Engineer: We have a 90-residue minibinder against an XRE family transcriptional regulator.

Target: MEVKVRLVKLNKTQKWLIEEVKKLLPETYLDTSNLYKIMTGEIKSNKIEAAINEVLDINYTQNSENVNS

Starting design: QSPRERRELKRAINEGIRVLEEVGREHPEEAQLANLFKENLEDMRENPRVTMRMLLYFLRVNAIIAGAVGNIALGRRLMEFYMKKAAEAQ

This is the structural model for those sequences.
Amino acid sequence: MEVKVRLVKLNKTQKWLIEEVKKLLPETYLDTSNLYKIMTGEIKSNKIEAAINEVLDINYTQNSENVNS
Amino acid sequence: QSPRERRELKRAINEGIRVLEEVGREHPEEAQLANLFKENLEDMRENPRVTMRMLLYFLRVNAIIAGAVGNIALGRRLMEFYMKKAAEAQ
């Protein structure tokens, strides 16, 4: 739920999130199916969850810095 | 999933896309979020690992989010569509 709200606020798709996470974790398989499983708690991946948060935090911070810089 | 289940899923997704397009036309102020959800559905339609259960979860969650961020018509229409598809999946 929280991840989906953050994507709405950034106006970014789930596909965008997947592609950004793949840049941080290029050898990790991620698609809409296992993203769903991670978000519902069906599987747990601390690595993927941390990468998701890093992507969302960077994009929020960079947008603010670009406007203010 | 079987070829029949795959065809049914794609039909449901296409129906959802039409609902989103209708809301965007009827409520231009909600069109940005409706288009975002439409893009997500289009990506889901092309992924062979997506299931009806995942579509139903997507619809329910996004209906709630739309209402919470003030897109009331979108939230209402998506919840109605979700309830229709959930009943059909019984």

How does the binder sit?

Analyst: It lays its second and third helices against the target. On helix 2, L36 rests on target V8, N11, K12 and T13, while N40 hydrogen-bonds to the backbone of target Q14. On helix 3, I65 and V61 cover the target's N-terminal end, and M54 and Y57 lie against target Y36. Binder R49 and R53 form salt bridges with target D31 and E42, respectively.

Every structure and binding outcome here is a computed prediction, with no affinity measurement behind it. Each mutant is built on and compared with the best design so far, called the reference.

Engineer: What does E39S do to the strength of the complex?

Analyst: Nothing notable is predicted, so the reference stays. E39, on helix 2, leans on target T13, and the shorter serine only grazes it. That contact apparently contributes little, and the glutamate's charge seems dispensable too.

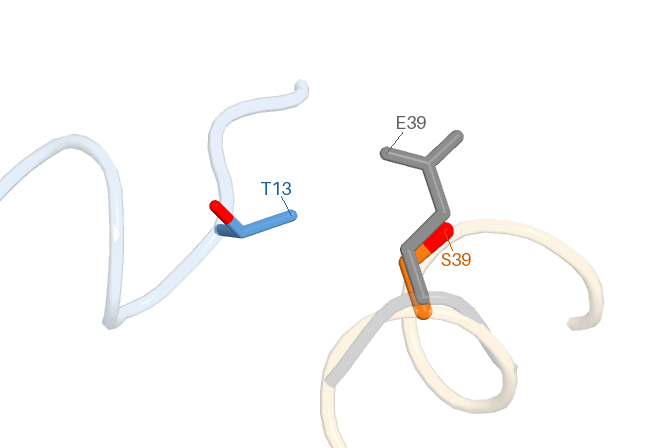
E39S beside target T13, with the old side chain in gray, the new one in orange and target residues in blue. The close-ups each come from a single predicted structure, whose polar contacts are dashed; the discussion ignores those that don't recur across predictions.

Engineer: Does L36M/D43E weaken binding?

Analyst: Yes, severely, by prediction. In the reference, L36 nestles against target V8 and the N11 to T13 loop, and D43, further along helix 2, touches target K15. The mutant has no reliable bound arrangement, so its contacts can't be read. Methionine is more flexible than leucine, and glutamate carries the same charge further out than aspartate. Either could spoil a close fit.

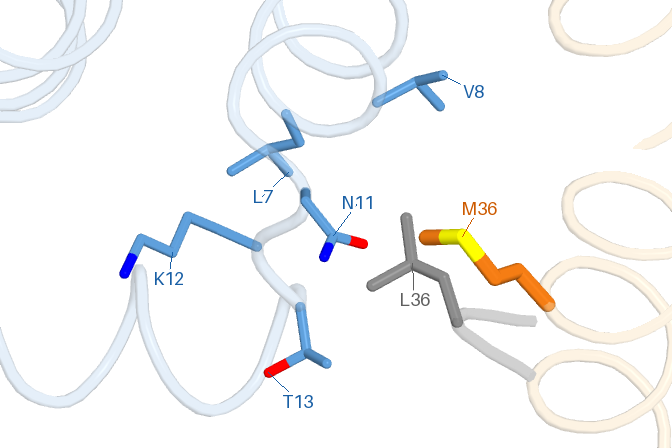
L36M among target L7, V8, N11, K12 and T13.

Engineer: Gain, loss or no change from E39K/I65Q?

Analyst: A large predicted loss, with no convincing placement on the target. E39K reverses the charge beside target T13. I65Q puts a polar amide where isoleucine covers target M1, K4, V5 and V8. I suspect the loss of that hydrophobic cover, but tolerating serine at 39 doesn't mean tolerating lysine, so both remain candidates.

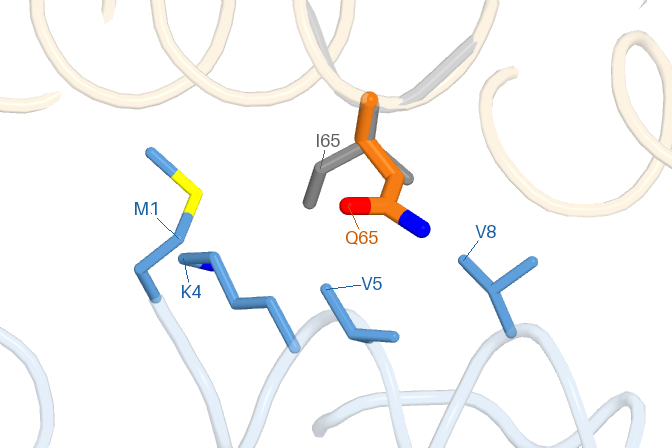
I65Q overlaid on the reference pose, with target M1, K4, V5 and V8.

Engineer: Does Q32L/R53I bind more tightly or more loosely than the reference?

Analyst: Far more loosely, the prediction says, and how it would dock is uncertain. Q32 lies against target N11, while R53 hydrogen-bonds to target Y36 and pairs with target E42. Both substitutions offer hydrocarbon to polar partners, and isoleucine can make neither of the arginine's bonds. Their separate costs are unknown.

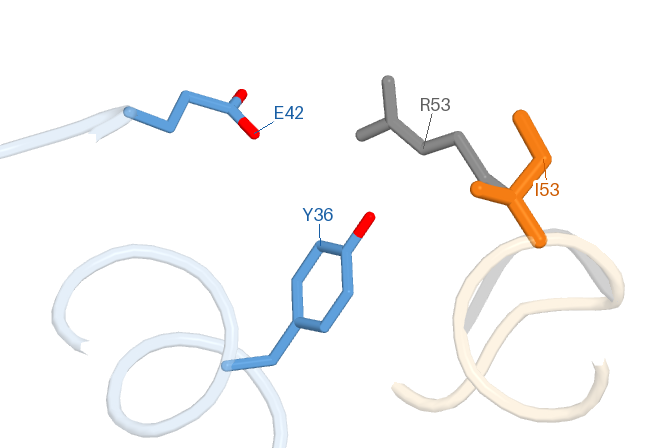
R53I overlaid on the reference pose, with target Y36 and E42.

Engineer: How does I65D affect the strength of the complex?

Analyst: It is predicted to weaken it greatly, leaving no dependable pose. This time position 65 changes alone. Aspartate brings a charge to the patch formed by target M1, V5, V8 and the stem of K4. Shedding water there is probably costly, even with a lysine nearby. A need for nonpolar contact would fit the glutamine mutant as well.

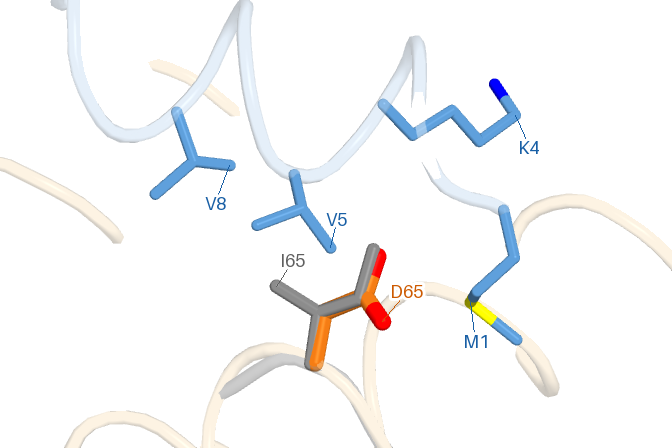
I65D overlaid on the reference pose, with target M1, K4, V5 and V8.

Engineer: Is binding weakened by N62F?

Analyst: Yes, the modelled drop is steep, and the binder finds no settled position. N62, on helix 3, has no consistent contact with the target, so the contacts don't explain this. A bulky ring might crowd the interface or disturb the binder's own helices.

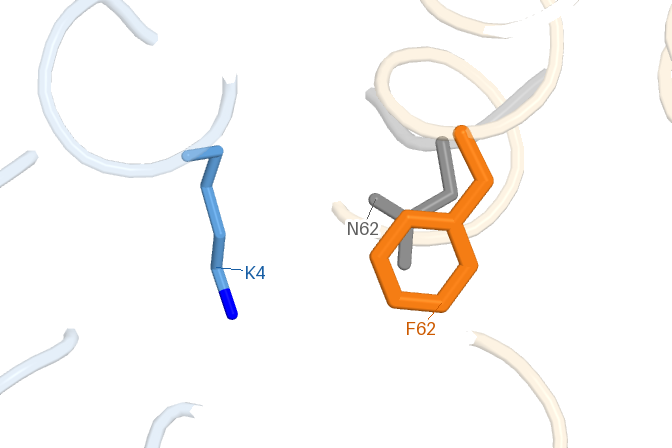
N62F near target K4.

Engineer: Is D43N a gain, a loss or no change?

Analyst: A heavy loss in predicted binding, with no trustworthy complex. Asparagine keeps nearly the shape of aspartate but drops its charge. D43 lies against target K15, so electrostatic attraction may matter, although the reference shows no salt bridge between them.

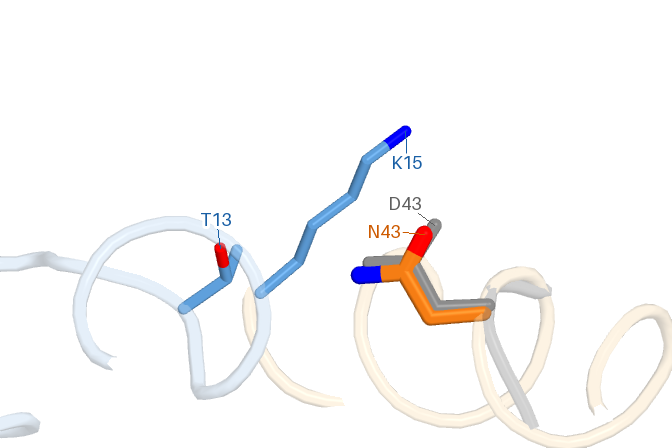
D43N overlaid on the reference pose, with target T13 and K15.

Engineer: Does L36Y/I65W hold the target more tightly or more loosely?

Analyst: It is expected to hold much more loosely, and its docking is unresolved. L36 and I65 meet target V8 from different helices, and both become large aromatics. The rings may be too big to let the helices lie close, though this pair can't tell us whether one would be enough.

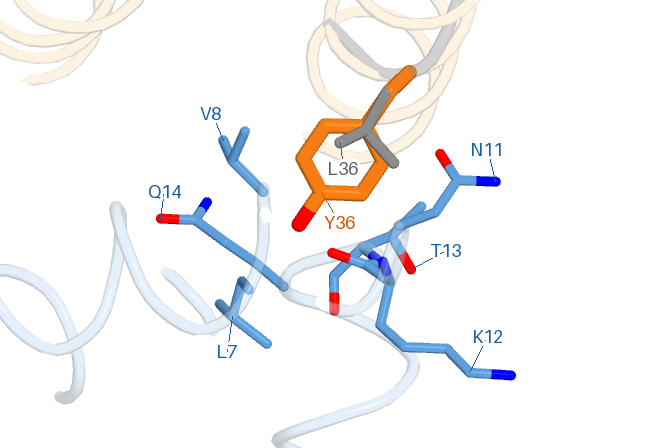
L36Y from the double mutant, overlaid on the reference pose, with target L7, V8, N11, K12, T13 and Q14.

Engineer: What does L36Y do on its own?

Analyst: It weakens predicted binding drastically, again without a credible pose. Tyrosine alone therefore does the damage, and the effect of tryptophan at 65 stays unknown. The niche between target V8 and the following loop seems to suit compact leucine better than a long, rigid ring with a hydroxyl.

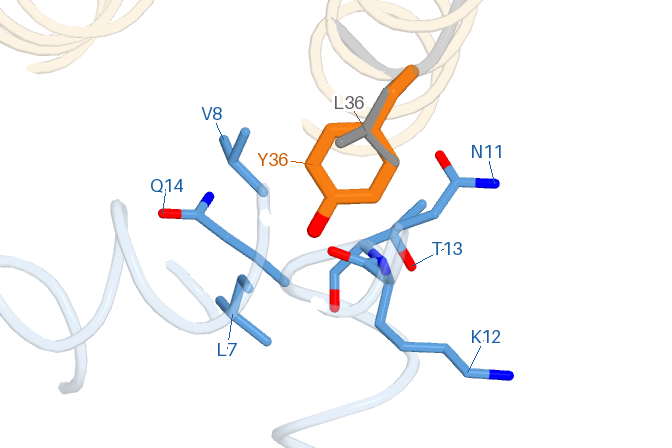
L36Y alone, overlaid on the reference pose, with target L7, V8, N11, K12, T13 and Q14.

Engineer: Does N47S/V61T weaken binding?

Analyst: No, it is predicted to strengthen it greatly, and this mutant becomes the reference. N47, in the loop between the two helices, skims target D31, T32 and S33, whereas serine brushes only T32. V61 touches target M1 and K4, and threonine keeps the K4 contact. Elsewhere, binder R53 now rests against target Y36. Threonine resembles valine with a hydroxyl replacing a methyl, which may suit a lysine neighbour. Still, these small shifts don't clearly explain the gain or show which substitution supplies it.

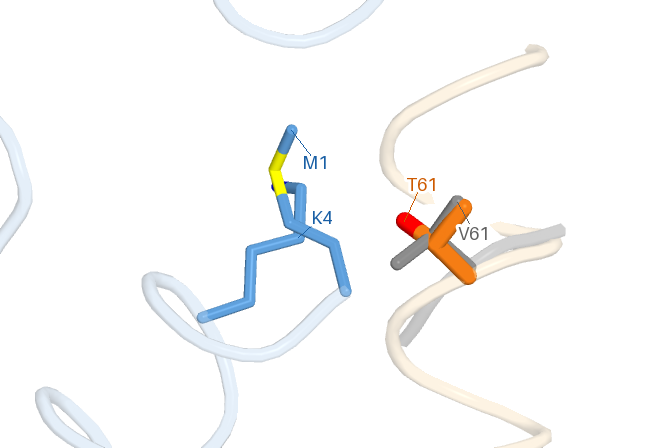
V61T with target M1 and K4.

Engineer: With that reference, gain, loss or no change from L36E/R53H?

Analyst: A large computed loss, with no clear binding mode. Glutamate puts a charge into leucine's niche by target V8. Histidine is shorter than arginine and mostly neutral, so it is unlikely to keep the salt bridge to target E42 or the same hold on target Y36. Either could be responsible.

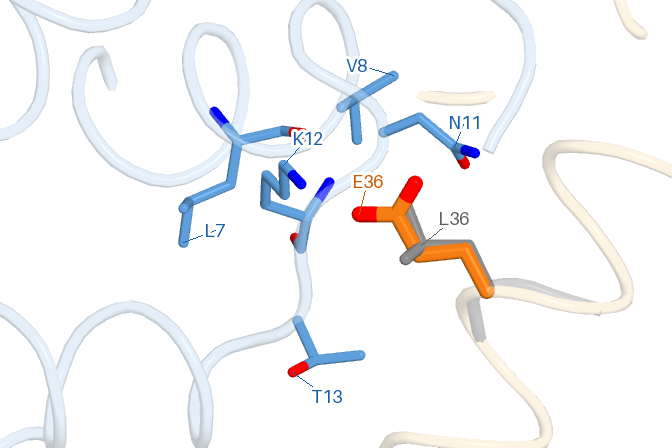
L36E overlaid on the reference pose, with target L7, V8, N11, K12 and T13.

Engineer: Is M54S a tighter or a looser binder than the reference?

Analyst: Much looser, as modelled, and it can't be placed on the target with confidence. M54, on helix 3, lies against target S33 and Y36. Small, polar serine probably leaves the tyrosine ring without enough nonpolar surface to rest on.

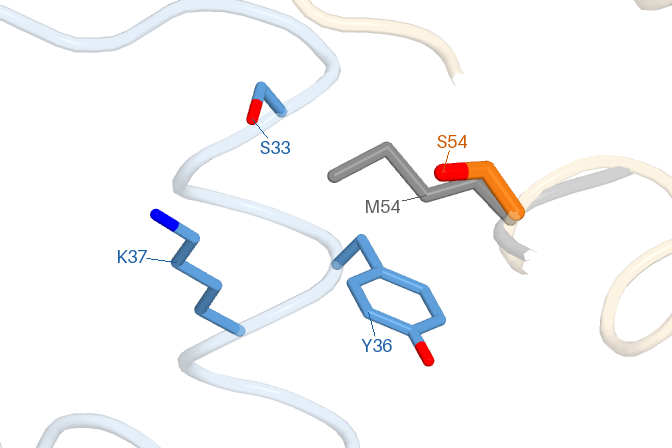
M54S overlaid on the reference pose, with target S33, Y36 and K37.

Engineer: What happens to the strength of the complex with L36N/Y57M?

Analyst: The predicted strength falls sharply, and no firm pose emerges. Asparagine is close to leucine in size but polar, a likely mismatch beside target V8. Methionine removes the broad ring that binder Y57 spreads across target K4, Y36 and T40. Both helices are altered, so I can't apportion the loss.

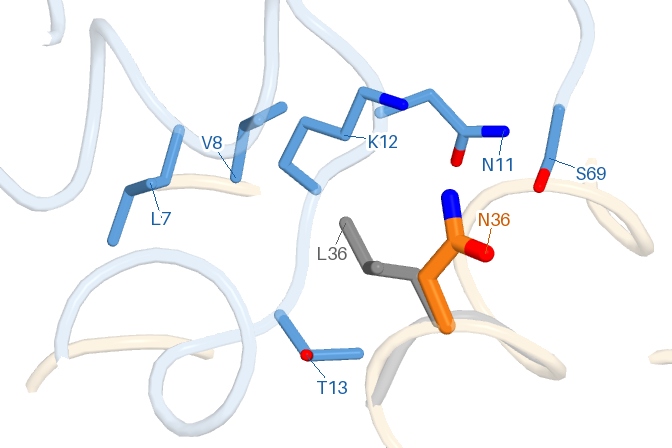
L36N overlaid on the reference pose, with target L7, V8, N11, K12, T13 and S69.

Engineer: Does M54V weaken binding?

Analyst: No, predicted binding looks about the same, and the reference keeps its methionine. Valine gives up the contact with target S33 but still meets target Y36. Taken with the serine result, this suggests that hydrophobic contact with the ring matters more than side-chain length.

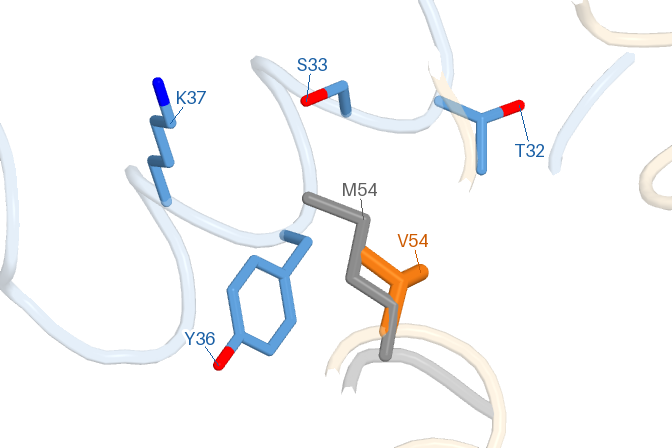
M54V with target T32, S33, Y36 and K37.

Engineer: Gain, loss or no change from L33Y/E39Y?

Analyst: A major predicted loss, with the bound orientation left in doubt. L33 touches target V8 and E39 touches target T13, so both tyrosines land on the binding side of helix 2. Their bulk may hold that helix away from the target, but neither is tested alone.

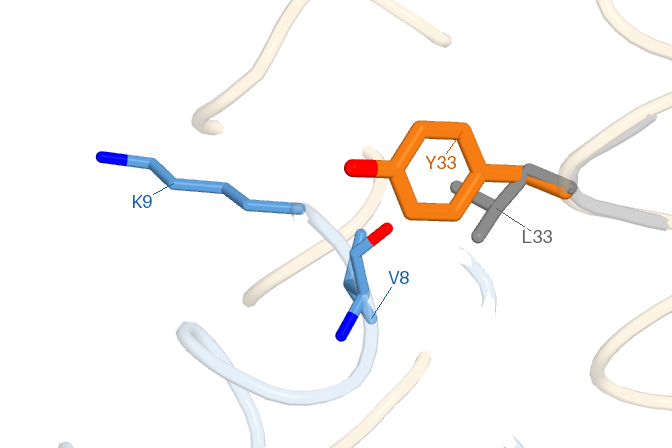
L33Y overlaid on the reference pose, with target V8 and K9.

Engineer: Does T61V bind more tightly or more loosely than the reference?

Analyst: More loosely, by prediction, so threonine stays. This restores the original valine while keeping S47. Valine touches target M1 as well as K4, yet binder R53 stops resting against target Y36. Threonine thus contributes to the earlier gain, perhaps by subtly changing how helix 3 sits. Touching more residues is not necessarily better.

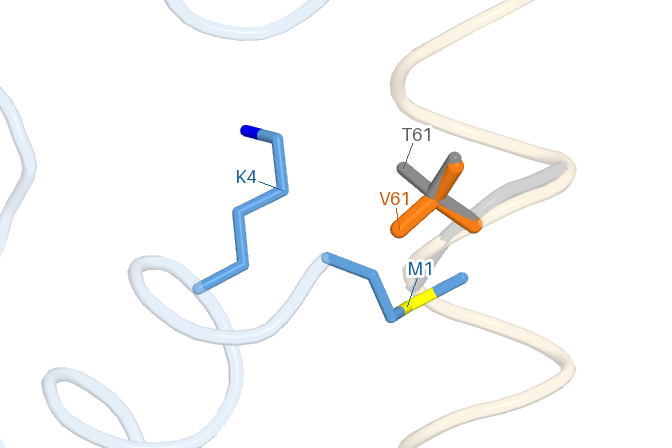
T61V with target M1 and K4.

Engineer: What does N40D do to the strength of the complex?

Analyst: It strengthens it greatly in the prediction, and the mutant becomes the reference. N40 lies against target T13 and hydrogen-bonds to the backbone of target Q14. Aspartate keeps that bond, rests on Q14, adds a hydrogen bond to it through its own backbone, and forms a salt bridge with target K4. Pairing with that lysine at almost no change in size plausibly drives the gain.

The surroundings shift too. Binder D43 leaves target K15 to hydrogen-bond with target Q14, binder M44 meets target Y36, and binder Y57 reaches target M39. Binder R53 loses its hold on target Y36.

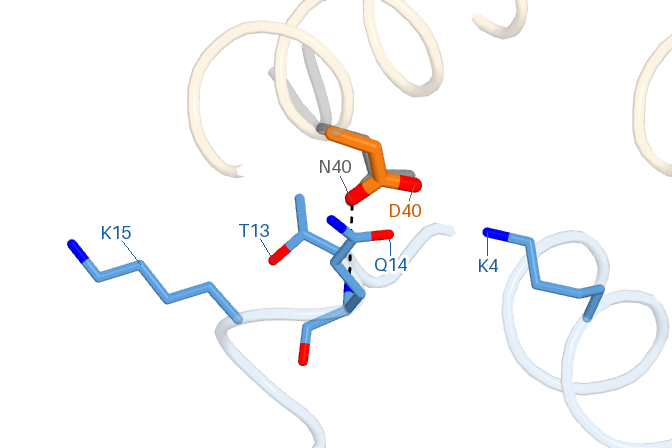
N40D with target K4, T13, Q14 and K15.

Engineer: Which design is best overall?

Analyst: The one carrying N40D/N47S/V61T. It is predicted to bind far better than the starting design, with a confidently modelled interface.

Final design: QSPRERRELKRAINEGIRVLEEVGREHPEEAQLANLFKEDLEDMRESPRVTMRMLLYFLRTNAIIAGAVGNIALGRRLMEFYMKKAAEAQ

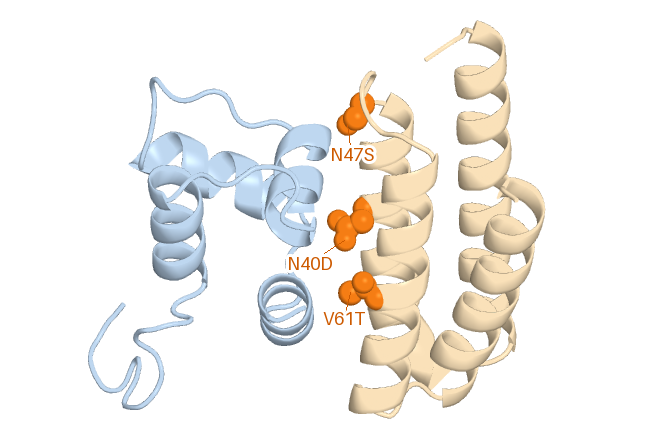
The final complex, with the target in pale blue, the binder in pale orange and side chains that differ from the start as orange spheres.

Engineer: So what does this target want from a binder?

Analyst: The predictions favor compact hydrophobic side chains around target V8, chiefly L36 and I65, with L33 and F37 alongside. Against target Y36 they favor a nonpolar residue at 54, either methionine or valine, with binder M44, Y57 and F58 completing the modelled cover.

Among polar groups, they favor aspartate at 40 for target K4 and Q14, aspartate at 43, which ends up hydrogen-bonded to target Q14 and T32, and threonine over valine at 61. The best design also keeps R49 and R53 paired with target D31 and E42, and S47 bonded to target T32, though their individual worth is less certain. Position 39 tolerates serine.

They argue against tyrosine at 36, phenylalanine at 62, aspartate at 65, serine at 54 and asparagine at 43. More broadly, the predictions favor keeping extra bulk and polar groups out of the hydrophobic patches, and placing a short acidic side chain where it can meet target K4.